User: The target is the UPF0489 family protein from Marinilabilia salmonicolor, possibly one domain of it: MTNSIYCLRHRANINTFLTKSKTVVVYEDHRYILNILRYAFEHKILEKPINVISFDYHSDSYDNPSLLTLENINKVKSLGLKEFWNFIEFEHSIQDDDWLVSGMEYGLINDVALMFVKEIFSGIDFNKPYFDTEQNVHNPILIDTKSNSMEINTFKKIMENKFILDIDLDFASKVIEDKIYPYSSDELDVFF
The starting minibinder, 63 residues long, is: SLMKELFKLISLLKKYKKAIKEEGKGKKPSKKLIEDIDKAFDDFEKEMEKKFGKLNKPLALVN

Predicted starting complex, target first:
Amino acid sequence: MTNSIYCLRHRANINTFLTKSKTVVVYEDHRYILNILRYAFEHKILEKPINVISFDYHSDSYDNPSLLTLENINKVKSLGLKEFWNFIEFEHSIQDDDWLVSGMEYGLINDVALMFVKEIFSGIDFNKPYFDTEQNVHNPILIDTKSNSMEINTFKKIMENKFILDIDLDFASKVIEDKIYPYSSDELDVFF
Amino acid sequence: SLMKELFKLISLLKKYKKAIKEEGKGKKPSKKLIEDIDKAFDDFEKEMEKKFGKLNKPLALVN
Repeated sequence: MTNSIYCLRHRANINTFLTKSKTVVVYEDHRYILNILRYAFEHKILEKPINVISFDYHSDSYDNPSLLTLENINKVKSLGLKEFWNFIEFEHSIQDDDWLVSGMEYGLINDVALMFVKEIFSGIDFNKPYFDTEQNVHNPILIDTKSNSMEINTFKKIMENKFILDIDLDFASKVIEDKIYPYSSDELDVFF
Repeated sequence: SLMKELFKLISLLKKYKKAIKEEGKGKKPSKKLIEDIDKAFDDFEKEMEKKFGKLNKPLALVN
């Protein structure tokens, strides 16, 4: 392999660099969070499942019925690393809005905090736990300036365990370019 | 503030992402840029800790 994380032949553009305290993985399509996590678990860089804190303008929580059958989930969990990457690339979804639910169902993601989501797409209910098809319990939550003490306590528990920090770089661009966004960066700082 | 440090971090990560796209043209991310990103992560995480408490050192994924 030419790069320990970069094993796709083209368009994934997964790039890794190190800072003093963390590994940073840069990628193009949000679905590839699944590939990155699967690789990290296979090579024992991380232990599965892991928590996610995501700064994203969109909720990306579509509970895609074609992916959520017991048959498909069992198939996906039996795939080797290469076959899993091919599945994500060609079979998982043409859209990148179902990575969160798929990640929980495939045993890659435990709990998730989505930070400052502005556009909520059709998907799971963030007001209650998610029970996957294998009866594991997950706590996907939205966190913003209006979050109550229970949601903040859940968020703190997510941060106290091992987690990945996921940053959608379009987050800031959409805040600046979208005049209908209700808060400026200064207004968001006031609320936090 | 938290959002100020996040936007600083995002700006630097965008520069990194642009630089890796241009690597085939002889351009590479500079060591200065990586050092600036490292500081921006530290500053952002300090603001997270002020608001929410101690962090368990993360793997960062950037899209």
Why does a discussion of this site begin with the target's V25?

Model: V25 meets the binder in two ways. It lies on a target strand, where its backbone pairs with the backbones of the binder's A60 and V62, while its side chain touches the binder's L61. On the other side of that same binder strand, the target's L165, I167 and L169 also pair backbone to backbone. The binder's final strand therefore runs between two target strands, and its two helices cover the surface around it, including F17, E28, F171 and the chain end at F192. Every structure here is a computer model, and every effect on binding is an estimate from such models that no experiment has tested.

User: Trial 1 is in the loop just before that final strand. What does L55H do?

Model: The mutation scores level with the reference, which stays as it is. L55 rests against the target's M159 and F163, and H55 keeps both neighbors. Histidine is more polar than leucine, but its ring is probably large enough to cover the same two side chains.

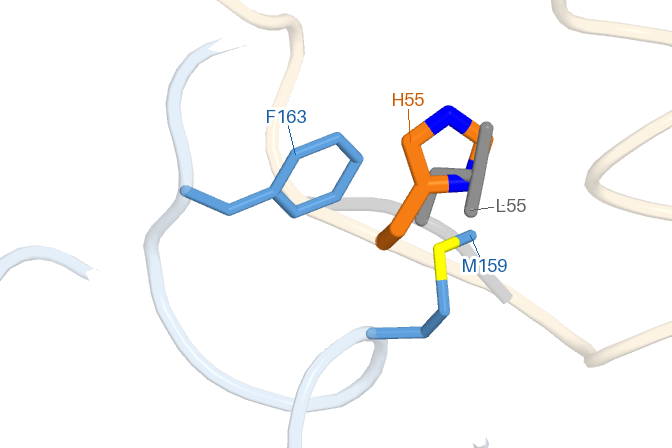
L55H beside the target's M159 and F163, with the old side chain in gray, the new one in orange and the target's residues in blue. The close-ups each come from a single predicted structure, whose polar contacts are dashed; some don't hold up in repeat predictions, and the text doesn't count them.

User: Trial 2 pairs S1T, at the very start of the chain, with I10A in the middle of helix 1. How does it fare?

Model: Predicted affinity is essentially unchanged, so the reference stands. S1 hydrogen-bonds to the target's D189, and T1 loses that contact. I10 sits against I167, L169 and A172, whereas the much smaller A10 only grazes L169 and A172. Elsewhere, N56 gains a hydrogen bond to the backbone of E160. The contacts do not explain why so much local loss costs so little.

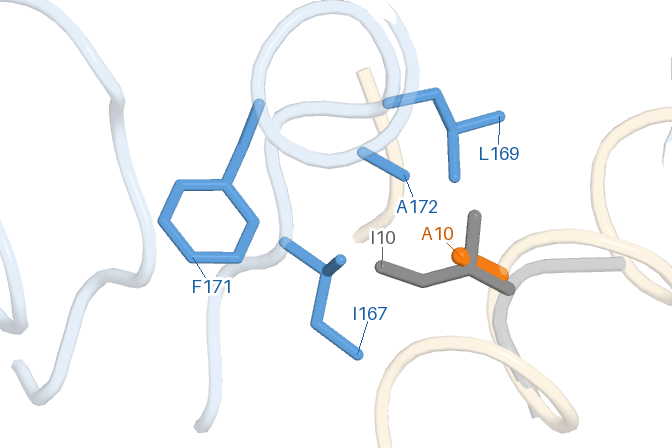
I10A near the target's I167, L169, F171 and A172.

User: Trial 3 joins L13K on helix 1 with L59W at the start of the final strand. Does the pair help?

Model: No, it ranks far worse than the reference and is dropped. L59 lies against the target's T23, L46 and I164. W59 keeps these, adds V25, I36, A40 and I45, and still pairs its backbone with L165. K13 stays on L169 and also reaches V26. More contacts thus accompany a much poorer prediction. The bulky tryptophan may be crowded in a space that suits leucine, but the contacts don't prove it, and L13K could share the blame.

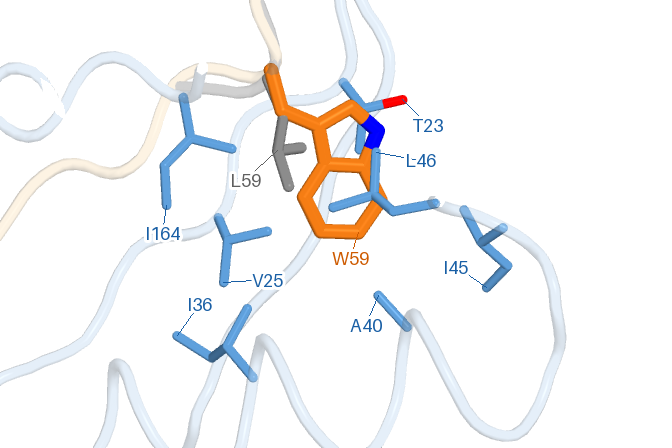
L59W among the target's T23, V25, I36, A40, I45, L46 and I164.

User: Trial 4 is F52M, near the end of helix 2. What changes?

Model: Very little: M52 ranks about the same as the reference, which is kept. F52 touches the target's F155, M159 and F192. M52 holds on to F155 and M159, gives up F192 and picks up K156. Methionine is also large and hydrophobic, which probably lets it stand in for phenylalanine here.

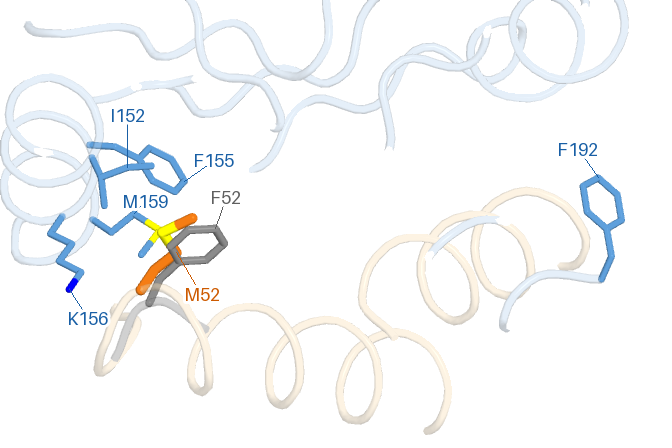
F52M near the target's I152, F155, K156, M159 and F192.

User: Trial 5 is K17Y, on helix 1. Can an aromatic residue replace this lysine?

Model: It can without a predicted gain or loss, so the reference does not change. K17 touches V26 and forms a salt bridge with the target's E28. Y17 has no charge to offer, but it hydrogen-bonds to E28 and spreads over V26, E28 and L169. That bond and the wider contact may make up for the missing charge.

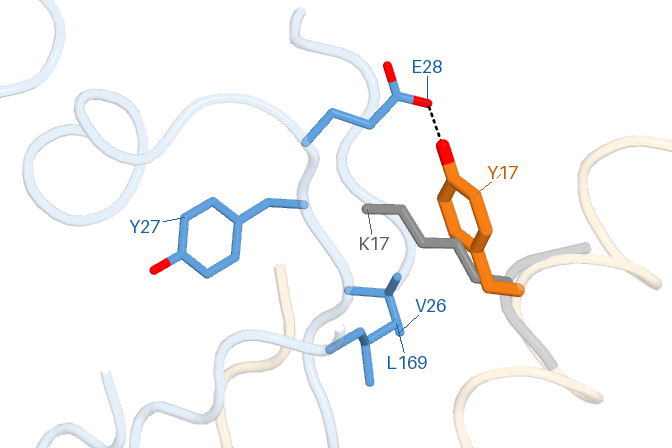
K17Y near the target's V26, Y27, E28 and L169.

User: Trial 6 trims a side chain on helix 2, with I34V. Is the smaller residue enough?

Model: It scores on a par with the reference, which remains in place. I34 presses on the target's F17, while V34 makes only light contact with F17, L18 and T19. The two residues are both hydrophobic and differ little in size, so the loss is probably too small to matter.

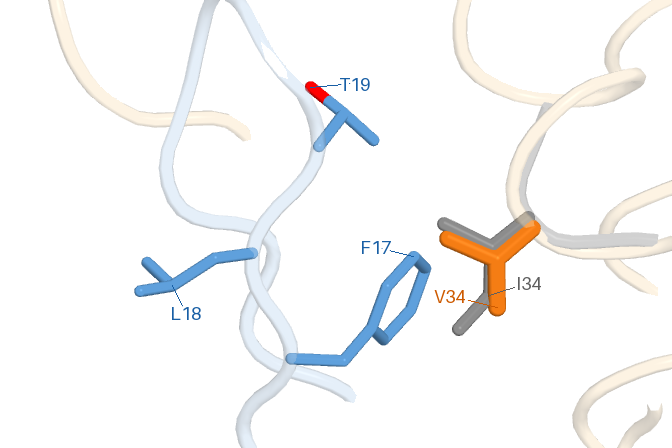
I34V near the target's F17, L18 and T19.

User: Trial 7 combines M48Y on helix 2 with L61E in the middle of the final strand. What is predicted?

Model: The pair is expected to reduce affinity by a large margin, and it is rejected. L61 nestles among the target's V25, I33, I36 and I164, and its backbone pairs with L165 and I167. E61 keeps no steady contact at all, and N63 loses its backbone pairing with L169. Y48, by contrast, gains contact with M159. A negative charge is a poor match for so hydrophobic a pocket, which makes L61E the likelier cause, although the two mutations are not tested apart.

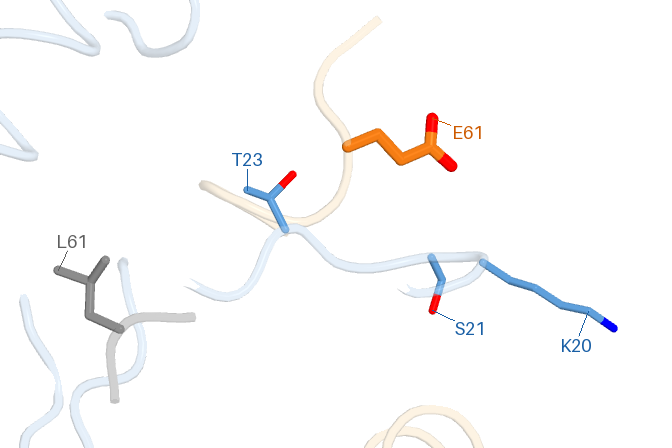
L61E, with the old binder laid onto the new pose, near the target's K20, S21 and T23.

User: Trial 8 makes two milder swaps, K54R in the loop after helix 2 and V62T in the final strand. Do they matter?

Model: Together they leave predicted affinity about where it was, and the reference is retained. V62 pairs its backbone with the target's V25 and Y27 and touches V26 and L169. T62 preserves the pairing and the L169 contact but lets go of V26. R54, like K54, has only faint contact with the target. Threonine is close to valine in size, which may be why the strand tolerates it.

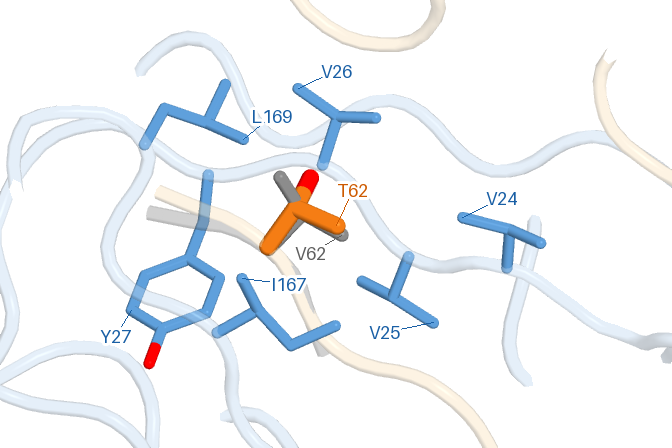
V62T near the target's V24, V25, V26, Y27, I167 and L169.

User: Trial 9 returns to two earlier positions with F52Y and L59M. What happens this time?

Model: The pair ranks better than the reference and replaces it, so both mutations are carried forward. F52 touches F155, M159 and F192. Y52 leaves F192 but reaches M115, I143 and I152 as well as F155 and M159. M59 keeps T23, L46 and the backbone pairing with L165, though it loses I164. The broader contact around Y52 may contribute, but nothing here separates its effect from that of M59.

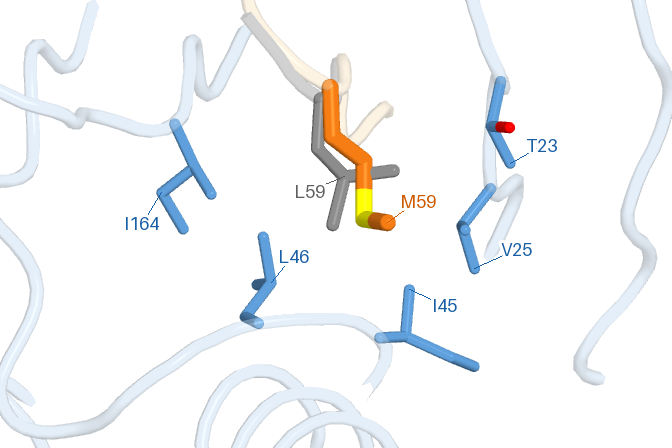
L59M near the target's T23, V25, I45, L46 and I164.

User: With Y52 and M59 in place, trial 10 tries K17N on helix 1 and D38E on helix 2. Do they add anything?

Model: They score below the reference and are discarded. K17 now touches V26, hydrogen-bonds to the backbone of Y27 and forms a salt bridge with E28. N17 merely skims V26 and L169. E38 stays against T19 and K20 and bonds to the backbone of K20, but gives up D38's hydrogen bonds to T19 and S21. Asparagine is short and uncharged, and unlike Y17 it loses E28 entirely, which may explain part of the drop. The share due to D38E is unknown.

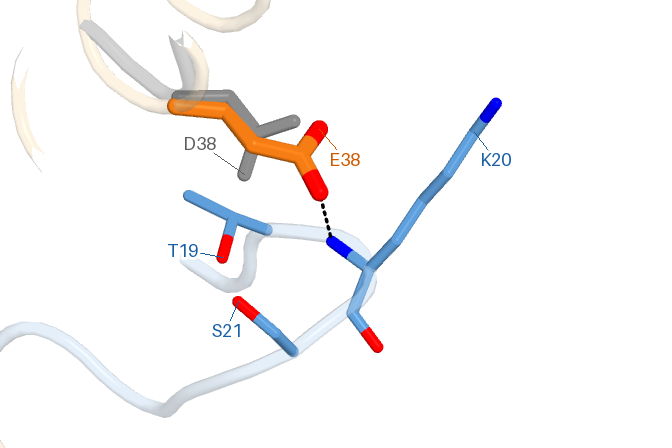
D38E near the target's T19, K20 and S21.

User: Trial 11 is N56K, in the loop before the final strand. Is the asparagine needed?

Model: Apparently not, since K56 ranks level with the reference, which still stands. N56 hydrogen-bonds to the backbone of the target's E160 and N161. K56 loses both bonds and has only slight contact with M159, E160 and F163. The contacts do not show what compensates; perhaps those bonds add little in the first place.

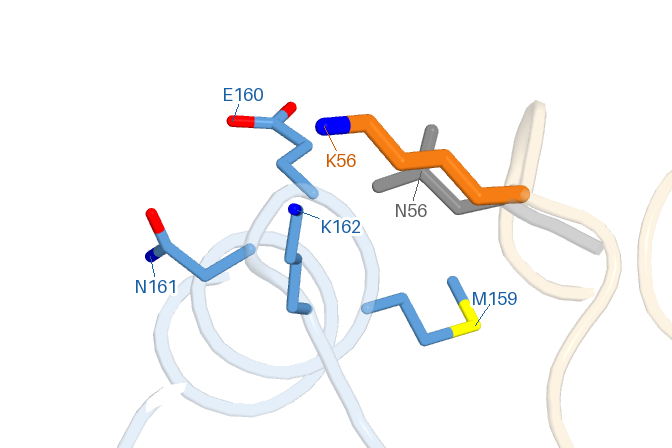
N56K near the target's M159, E160, N161 and K162.

User: Trial 12 moves one residue along the same loop, to K57M. What does it do?

Model: It is expected to enhance affinity, and M57 joins the reference. K57 has little more than a glancing contact with the target's S21. M57 settles against K22, F163 and L165, and the neighboring N56 now pairs its backbone with F163, though its side chain loses the bonds to E160 and N161. An uncharged, hydrophobic side chain probably suits F163 and L165 better than lysine does. As the only mutation in the trial, K57M takes the credit.

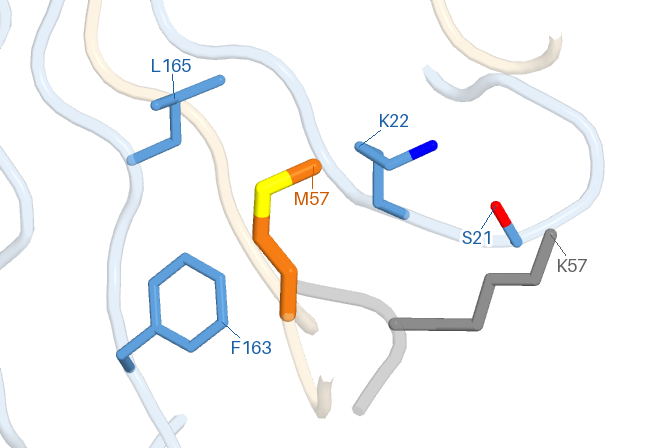
K57M near the target's S21, K22, F163 and L165.

User: Trial 13 goes back to helix 1 with I10R. Can a charged residue sit there?

Model: By prediction it can, with no clear gain or loss, so the reference holds. I10 touches I167, L169 and A172. R10 keeps L169, adds F171 and hydrogen-bonds to the backbone of F171. That bond could offset the lost hydrophobic contact, yet A10 also came out even, in its pair, without one. The position may simply be tolerant.

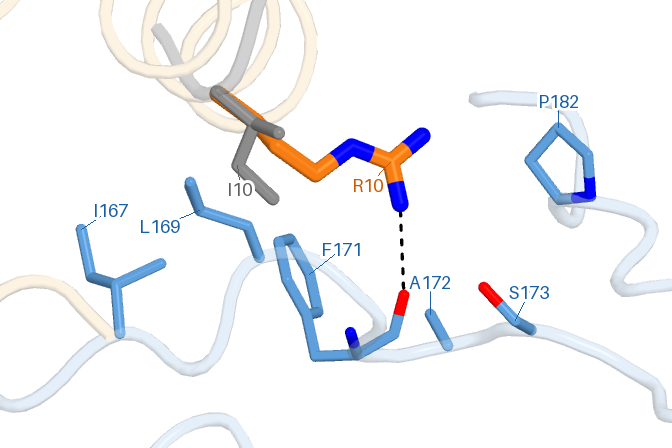
I10R near the target's I167, L169, F171, A172, S173 and P182.

User: Trial 14 tests the new loop residue with M57Q. Does a polar side chain of similar length do the job?

Model: Not as well: Q57 ranks worse than the reference, so M57 stays. Both residues touch the same target trio, K22, F163 and L165, so the number of neighbors cannot explain the drop. The likelier reason is polarity, since glutamine's amide is a weaker match than methionine for F163 and L165. Farther along, N63 also loses a hydrogen bond to the backbone of I167.

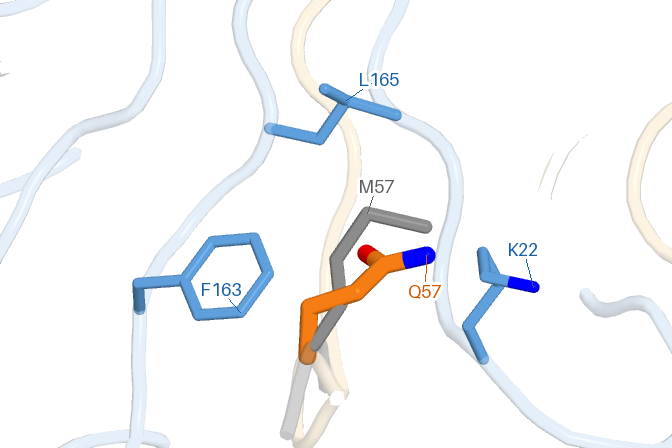
M57Q near the target's K22, F163 and L165.

User: Trial 15 changes two lysines of helix 1, with K4P and K21S. What is the result?

Model: Predicted affinity barely moves, and the reference is kept. K4 hydrogen-bonds to the target's S185, and K21 forms a salt bridge with E28. P4 and S21 make no steady contact. The listed contacts don't account for the even result, though K17, which also pairs with E28, may cover for the loss of K21.

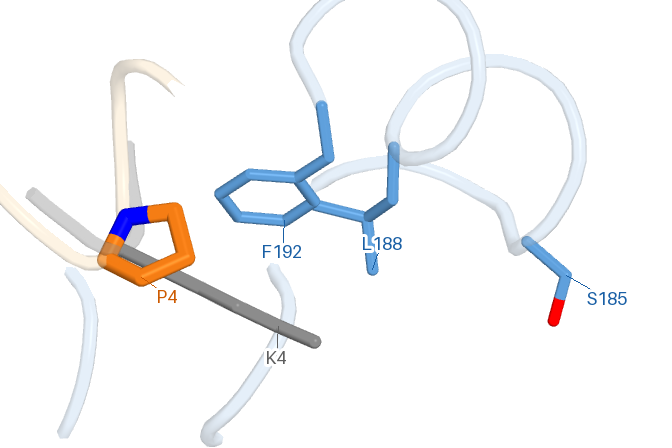
K4P near the target's S185, L188 and F192.

User: Trial 16 keeps the positive charge at that second position, with K21R. Does arginine differ from lysine?

Model: It does, modestly: R21 scores above the reference and becomes part of it. The salt bridge with E28 is present before and after, so the local contact gives no clear reason. Arginine can form more hydrogen bonds than lysine, which may strengthen the pairing. Elsewhere, K4 and K8 come to rest on F192 and S11 bonds to the backbone of S185, while M3 leaves F192.

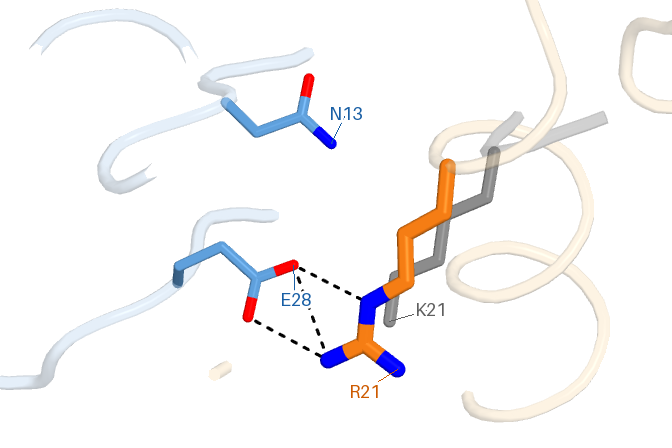
K21R near the target's N13 and E28.

User: Trial 17 is F7Y, on the face of helix 1 near the target's chain end. Is the extra hydroxyl useful?

Model: It brings no predicted advantage, and the reference keeps F7. F7 lies against F171, A172 and F192; Y7 retains all three and adds L188. The aromatic ring, common to both, probably does most of the work.

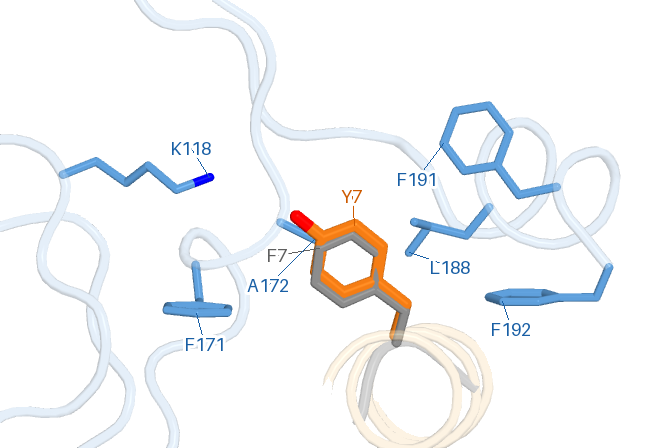
F7Y near the target's K118, F171, A172, L188, F191 and F192.

User: Which design stands at the end, and how does it compare with the start?

Model: The best design carries K21R, F52Y, K57M and L59M. It ranks far better than the starting design, and its modeled interface is a confident one, though real binding remains unknown. Its sequence is: SLMKELFKLISLLKKYKKAIREEGKGKKPSKKLIEDIDKAFDDFEKEMEKKYGKLNMPMALVN

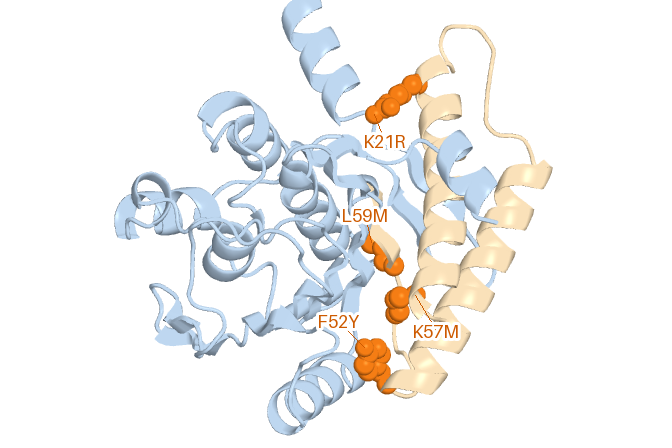
The whole final complex, with the target in pale blue, the binder in pale orange and the side chains that differ from the start as orange spheres.

User: What, then, does this target want from a binder?

Model: The predictions favor a final strand that pairs on both sides, with A60 and V62 facing the backbones of T23, V25 and Y27, and M59, L61 and N63 facing those of L165, I167 and L169. Position 61 calls for a hydrophobic side chain among V25, I33, I36 and I164; glutamate there is best avoided, though it was tried only alongside M48Y. Position 59 seems to suit leucine or methionine better than bulky tryptophan, but each change there came with a partner.

The clearest lesson is at position 57, where single mutations show methionine predicted to beat both lysine and glutamine beside F163 and L165. At position 52, a large hydrophobic or aromatic residue fits near F155 and M159. Tyrosine is in the best design, but its own share of the gain is unproven.

Near E28, the predictions favor arginine at position 21 and a residue at position 17 that can reach the acid, such as lysine or tyrosine. Short asparagine looks unwise there, with the caveat that D38E accompanied it. Positions 7, 10, 34, 55 and 56 tolerate the single changes tried, so they offer room to vary the design more than an obvious route to tighter predicted binding.